# Exploring a nanobody interface with ICEBs1 excisionase

The target is ICEBs1 excisionase, from Bacillota.

Target sequence: MALLNVDQVMDVLNVRQSQAYQIIRDLNAELKEQGYRVVRGKVEERYLLEQYRLAEVLNEPKNNKN

Starting nanobody, numbered sequentially along the chain: EVQLVESGGGLVQPGGSLTLSCAASGFTIRYNAMAWYRQAPGKKRELVAGIKYDGSTKYMDSVKGRFTISRDNAKNSVYLQMNSLRAEDTAVYYCATSVPVNRGGRVVTEPLWGQGTLVTVSS

Every structure here, and every verdict on whether binding rises, falls or holds, is computed rather than measured.

## 1. Y31R, A33M, K52D and N102K

What happens if the starting nanobody takes Y31R and A33M in CDR1, K52D in CDR2 and N102K in CDR3?

Result: Computed binding drops sharply, and the mutant cannot be placed reliably. Originally, binder Tyr31 rests on target Val12, binder Ala33 shares a backbone hydrogen bond with target Leu54, and binder Lys52 forms a salt bridge with target Glu56. Aspartate could repel that glutamate, but no single substitution can be blamed.

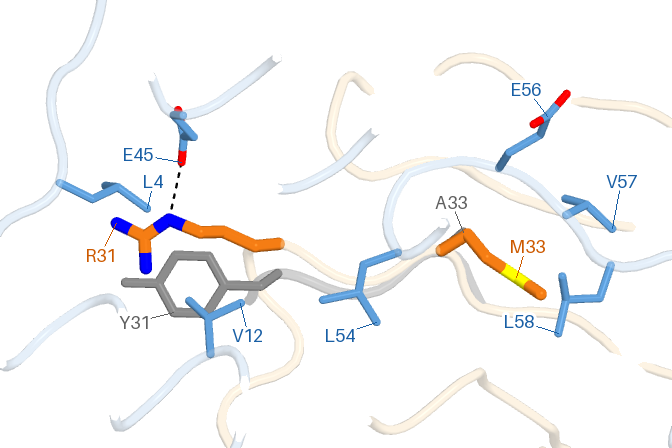
Y31R and A33M near target Val12, Leu54 and Glu56, with old side chains gray, new ones orange and target residues blue. Each close-up shows one of several predicted models, with close polar atoms joined by dashes; the text counts only contacts that most of the models share.

## 2. T109W

How does the starting design respond to a larger CDR3 side chain, T109W?

Result: Predicted affinity falls steeply. Binder Thr109 hydrogen-bonds to the backbone of target Tyr52 and lies against target Arg53. With tryptophan, no dependable complex emerges, perhaps because the hydroxyl is gone or the ring does not fit.

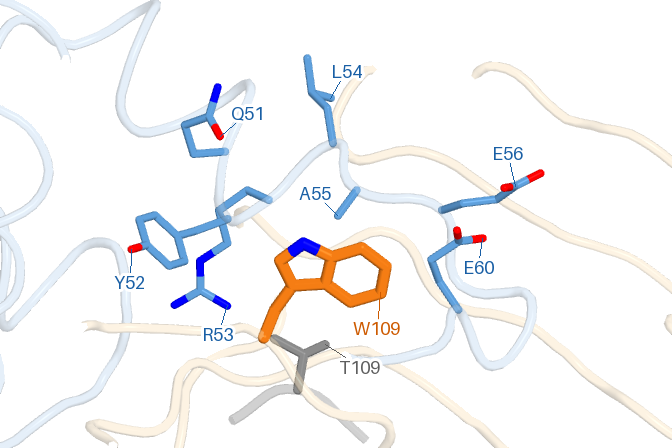
T109W beside target Tyr52 and Arg53.

## 3. P100A

What if the starting design trades a CDR3 proline for alanine, P100A?

Result: Computed binding goes up, and this mutant becomes the current lead. Binder Ala100 keeps the proline's contact with target Leu13 and adds a backbone hydrogen bond to target Asn14. Binder Tyr31 and Val107 also gain contacts with target Leu4 and Leu13, respectively. Proline restricts the backbone and lacks an amide hydrogen, so replacing it may let the loop settle better.

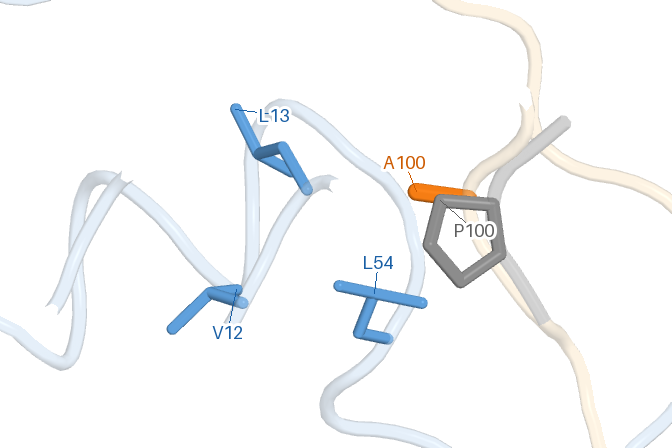
P100A with target Val12, Leu13 and Leu54.

## 4. A33M, Y53W, S98F and V99Y

What does added bulk in all three loops do, through A33M, Y53W, S98F and V99Y?

Result: The calculation disfavors this mutant relative to the current lead. Binder Met33 keeps its backbone bond and packs more widely, binder Trp53 adds a hydrogen bond to target Glu45, and binder Phe98 settles against target Leu58. Binder Tyr99 stays peripheral. However, the salt bridge from binder Lys52 to target Glu56 disappears. The contacts do not clearly explain the decline: broader packing alone guarantees nothing.

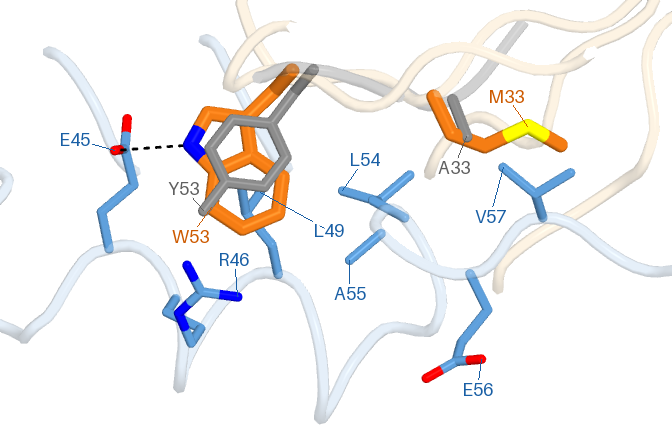
A33M and Y53W among target Glu45, Leu49, Leu54 and Glu56.

## 5. V107L

Does one extra carbon in CDR3, V107L, matter?

Result: Predicted affinity falls. Binder Val107 sits against target Leu13 and Tyr52; leucine keeps both and also reaches target Val15. No lost contact accounts for the outcome, though valine's compact shape may suit this hydrophobic patch better.

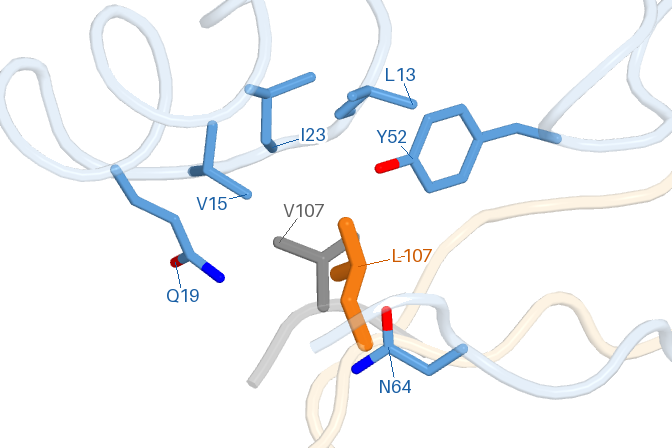
V107L near target Leu13, Val15 and Tyr52.

## 6. Y31M

What follows when a CDR1 ring gives way to a flexible chain, Y31M?

Result: By the model, the mutant is far less likely to bind. Binder Tyr31 covers target Leu4 and Val12, whereas the methionine version finds no convincing position on the target. Hydrophobicity alone seems insufficient; tyrosine's flat shape, its hydroxyl or both may matter.

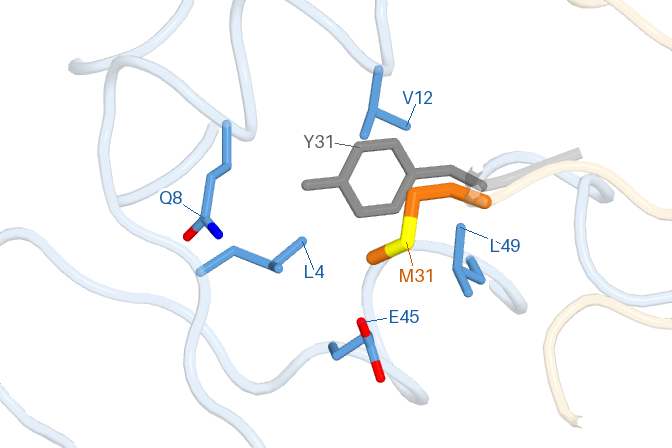
Y31M with target Leu4, Val12 and Leu49.

## 7. A33G

How does removing a methyl group from CDR1, A33G, affect the current lead?

Result: Computed binding goes down. Binder Gly33 preserves the backbone hydrogen bond with target Leu54 but loses alanine's packing against target Glu56 and Val57. The methyl probably fills a small space there, and glycine may also loosen the backbone.

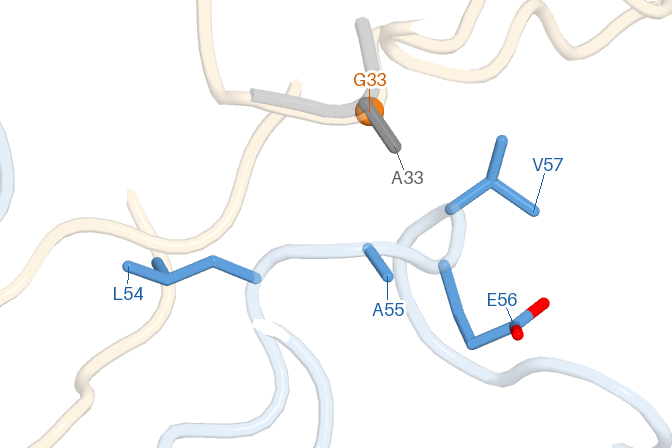
A33G beside target Leu54, Glu56 and Val57.

## 8. A33G, K52G, K58R and R103S

Suppose A33G comes with K52G and K58R in CDR2 and R103S in CDR3: what then?

Result: The combination is strongly disfavored by the calculation. Binder Gly33 again keeps only its backbone bond, and binder Gly52 gives up the salt bridge to target Glu56 with nothing in return. Binder position 58 still just grazes target Val57, and binder position 103 remains unengaged. The two glycines are plausible causes, though their shares cannot be separated.

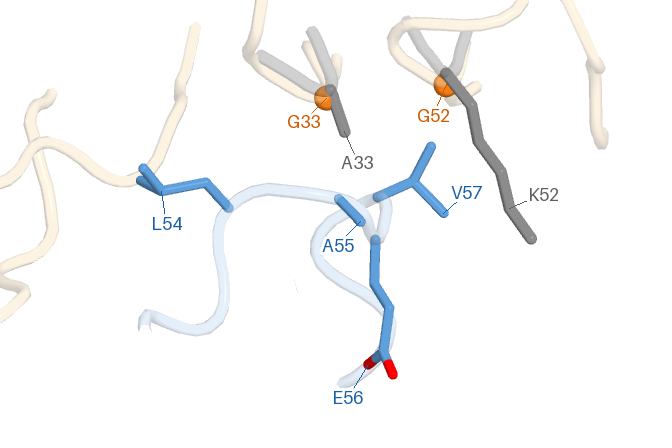
A33G and K52G near target Leu54, Ala55 and Glu56.

## 9. N102R

What would you expect from a positive charge in CDR3, N102R?

Result: Predicted affinity plunges. Binder Asn102 only brushes target Asn14 and Gln19, yet arginine leaves no trustworthy bound arrangement. Such light contacts do not explain the size of the loss. A long cation may be unwelcome here, which would also fit the lysine in mutant 1.

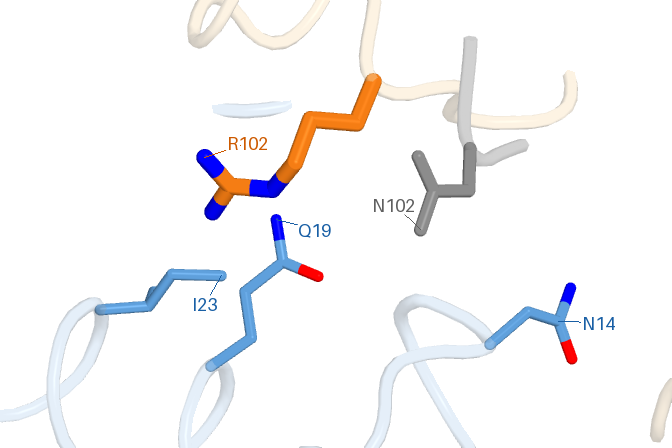
N102R laid onto the earlier design's pose, near target Asn14, Gln19 and Ile23.

## 10. T28A, T97S, G105E and R106K

How do T28A in CDR1 and T97S, G105E and R106K in CDR3 fare together?

Result: Computed binding stays about level, and the current lead is kept. Binder Gly105's backbone hydrogen bond to target Gln19 is lost, and all four new residues touch the target only lightly. The nanobody shifts: its Lys52 salt bridge breaks, its Ala35 takes over from its Ala33 and Leu47 against target Val57, and its Ser98 bonds to the backbone of target Glu56. Gains and losses may cancel.

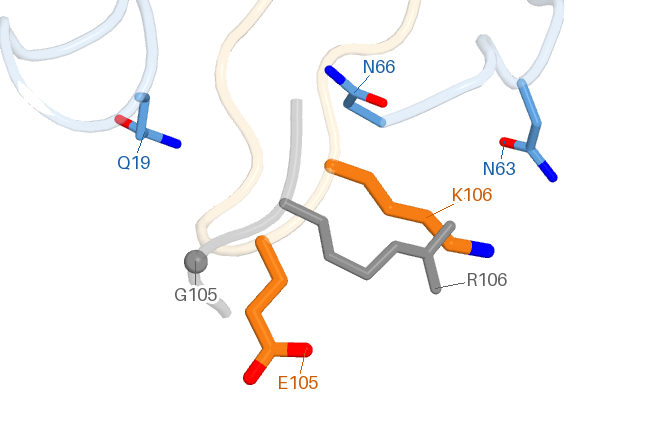
G105E and R106K with target Gln19, Asn63 and Asn66.

## 11. R30S, A33L, S98T and V107A

Which way do R30S and A33L in CDR1, with S98T and V107A in CDR3, move the prediction?

Result: Computed binding goes far down, with no reliable complex to inspect. In the current lead, binder Arg30 and Ser98 make only glancing contacts, while binder Ala33 and Val107 are packed against the target. Crowding at 33 and lost packing at 107 are reasonable guesses, but neither is isolated.

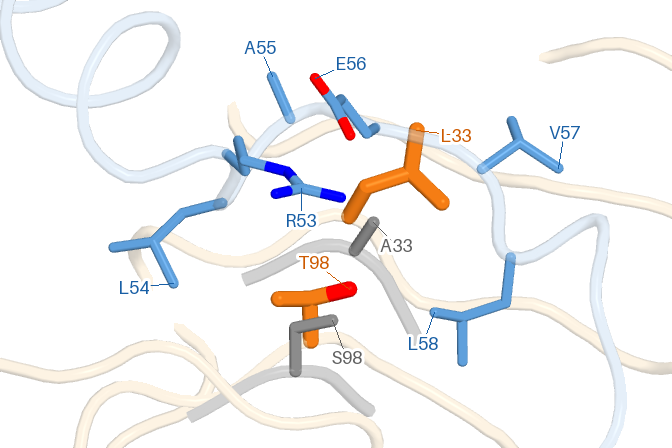
A33L and S98T near target Arg53, Leu54, Val57 and Leu58.

## 12. T28S, Y31F, A96V and A100L

What about T28S and Y31F in CDR1, alongside A96V and A100L in CDR3?

Result: The model finds binding much less likely and cannot settle on a placement. Binder Thr28 and Ala96 are marginal in the current lead, whereas binder Tyr31 meets target Leu4 and Val12, and binder Ala100 meets target Leu13 and Asn14. Losing the tyrosine hydroxyl or enlarging either alanine could be responsible.

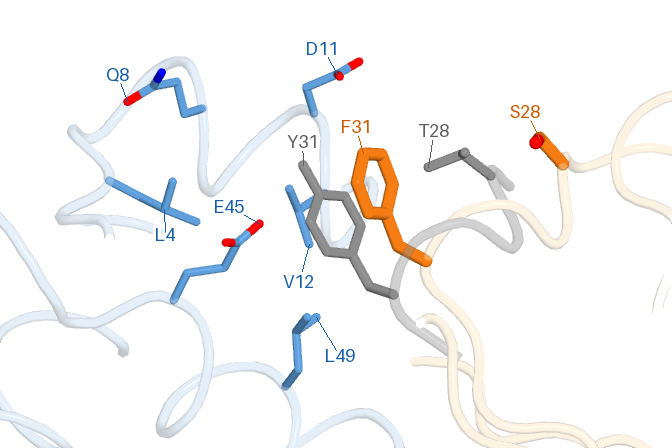
Y31F and T28S with target Leu4, Asp11 and Val12.

## 13. Y53M

How does methionine compare with tyrosine in CDR2, as Y53M?

Result: Predicted affinity declines. Binder Tyr53 spans target Glu45 and Leu49, but methionine retains only the glutamate contact. Binder Tyr31 also leaves target Leu4, and binder Val107 leaves target Leu13. Tyrosine may help seat the wider interface.

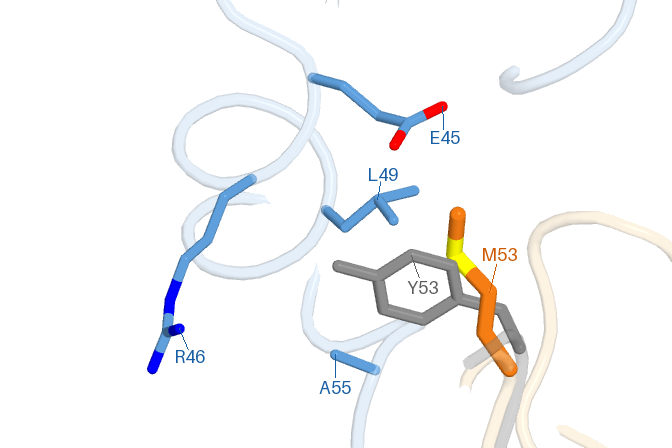
Y53M beside target Glu45, Leu49 and Ala55.

## 14. S98Y

What happens when a CDR3 serine grows into tyrosine, S98Y?

Result: Predicted affinity rises, making this mutant the current lead. Binder Ser98 only skims target Arg53, Leu54 and Leu58. Tyrosine lies against target Arg53, Glu56 and Leu58, and hydrogen-bonds to target Arg53 and the backbone of target Asn59. These polar and packing contacts apparently outweigh the loss of the salt bridge between binder Lys52 and target Glu56.

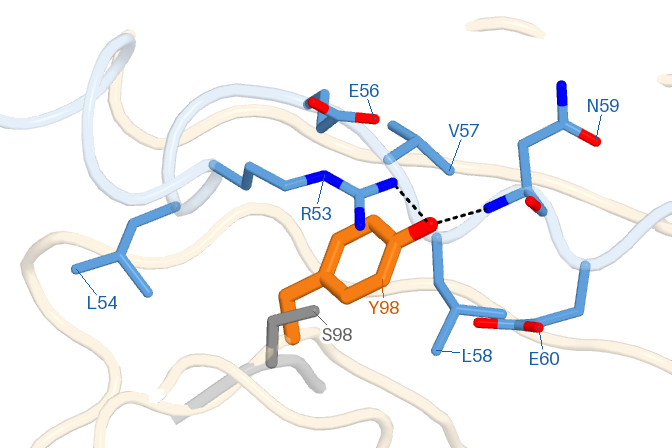
S98Y among target Arg53, Glu56, Leu58 and Asn59.

## 15. G105H

Does giving a CDR3 glycine a side chain, G105H, change anything?

Result: Computed binding is essentially unchanged, and the substitution is not adopted. Binder His105 loses glycine's backbone hydrogen bond to target Gln19 and finds no lasting partner, while binder Val107 comes off target Leu13. As in mutant 10, the bond to target Gln19 appears dispensable.

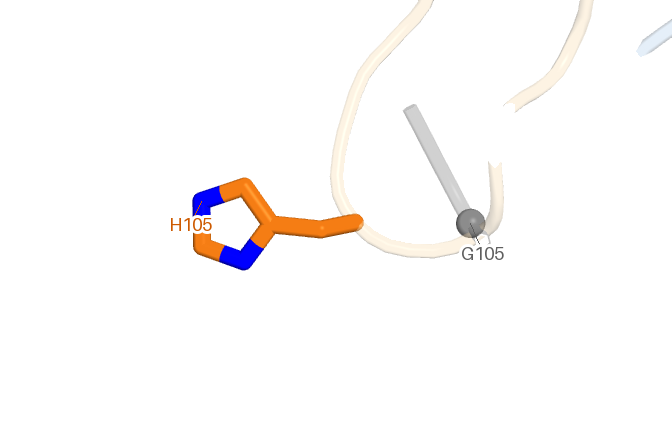
G105H, with no target residue near enough to be drawn.

## 16. Y31S, A33W, I51W and Y53V

What if aromatic bulk is redistributed across CDR1 and CDR2, through Y31S, A33W, I51W and Y53V?

Result: The calculation heavily disfavors the mutant and yields no credible docking. The substitutions remove binder Tyr31, now against target Val12 and Leu49, and binder Tyr53, against target Glu45 and Leu49. Tryptophans replace the closely packed binder Ala33 and binder Ile51, which scarcely reaches target Val57. Both lost packing and crowding could contribute.

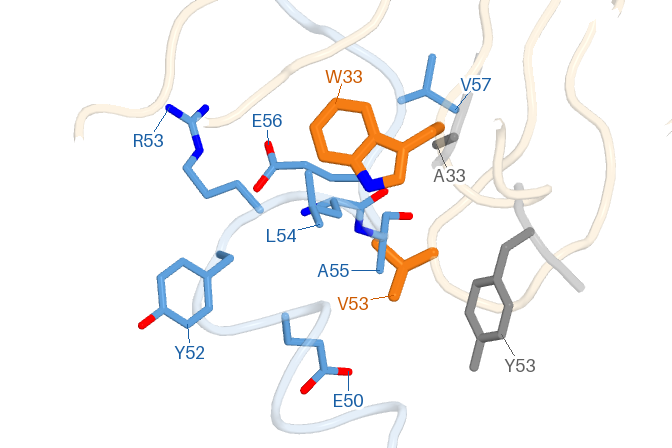
A33W and Y53V laid onto the earlier design's pose, near target Leu54, Ala55, Glu56 and Val57.

## 17. N32H, K52S, Y98N and V108F

How does the current lead respond to N32H in CDR1, K52S in CDR2, and Y98N and V108F in CDR3?

Result: The mutant is favored by the calculation and becomes the current lead. Binder His32 rests on target Leu54, which asparagine only brushes. Binder Ser52 replaces a lysine that has already lost its salt bridge, and hydrogen-bonds to the backbone of target Ala55. Binder Asn98 gives up tyrosine's wider reach but stays against target Leu58 and bonds to the backbone of target Arg53. Binder position 108 makes no stable contact either way.

Elsewhere, binder Ala33 and Ala35 gain packing while binder Lys58 and Val107 lose some. Short polar side chains seem well matched to this accessible stretch of target backbone, although the credit belongs to the whole set.

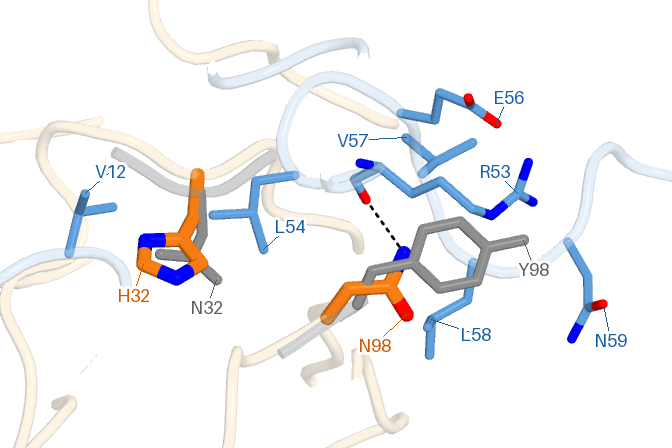
Y98N and N32H with target Arg53, Leu54 and Leu58.

## 18. P111D

What does a negative charge in place of a CDR3 proline do, as in P111D?

Result: Predicted affinity holds roughly steady, so the current lead stands. Binder Pro111 lies against target Leu58, whereas aspartate has no persistent partner. Binder Lys58 regains contact with target Val57, which may compensate, or the proline contact may simply contribute little.

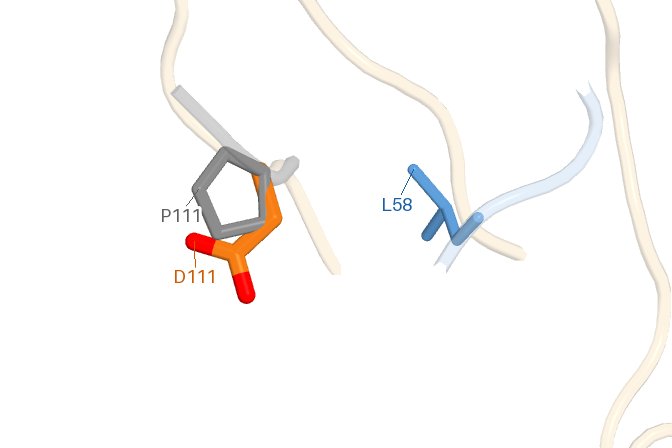
P111D beside target Leu58.

## What the predictions favor

The best design is mutant 17, which differs from the start by N32H, K52S, S98N, P100A and V108F. Its computed binding is far better than the starting nanobody's, and its interface is predicted with confidence.

Final sequence: EVQLVESGGGLVQPGGSLTLSCAASGFTIRYHAMAWYRQAPGKKRELVAGISYDGSTKYMDSVKGRFTISRDNAKNSVYLQMNSLRAEDTAVYYCATNVAVNRGGRVFTEPLWGQGTLVTVSS

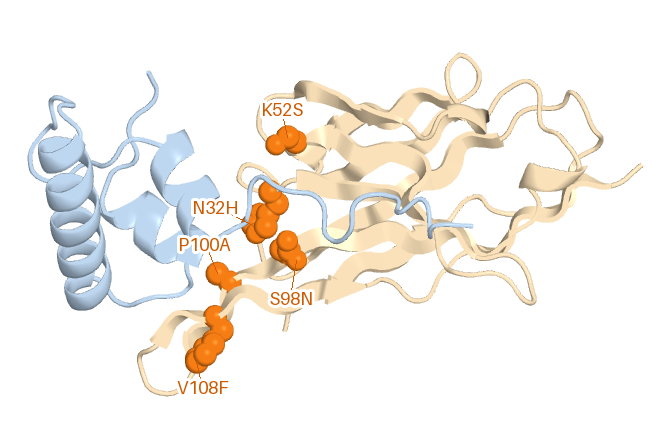
The whole final complex, with the target pale blue, the binder pale orange and side chains that differ from the start as orange spheres.

The predictions favor a binder that hydrogen-bonds along the target backbone from Tyr52 to Leu58. On the binder, Thr109, Asn98, Ser52 and Tyr37 supply polar side chains for this, and Ala33 contributes its own backbone. Binder position 98 appears to suit a residue that both hydrogen-bonds and reaches target Leu58, as tyrosine and asparagine do. Binder Tyr37, Ala96, Pro111 and Trp113 also gather around that leucine.

Over the target's hydrophobic Val12, Leu13, Leu49 and Tyr52, the model prefers tyrosines at binder positions 31 and 53, alanine at 100 and valine at 107. Binder Arg30 adds a salt bridge to target Glu45, while the bridge to target Glu56 can be traded for other contacts. Binder positions 105 and 111 tolerate the substitutions tried.

Single substitutions in the binder argue against methionine at 31 or 53, glycine at 33, arginine at 102, leucine at 107 and tryptophan at 109. Larger residues at 33 are disfavored too, though seen only in combinations. Overall, the predictions reward side chains that fit their space and place hydrogen bonds well, more than bulk that merely touches more of the target.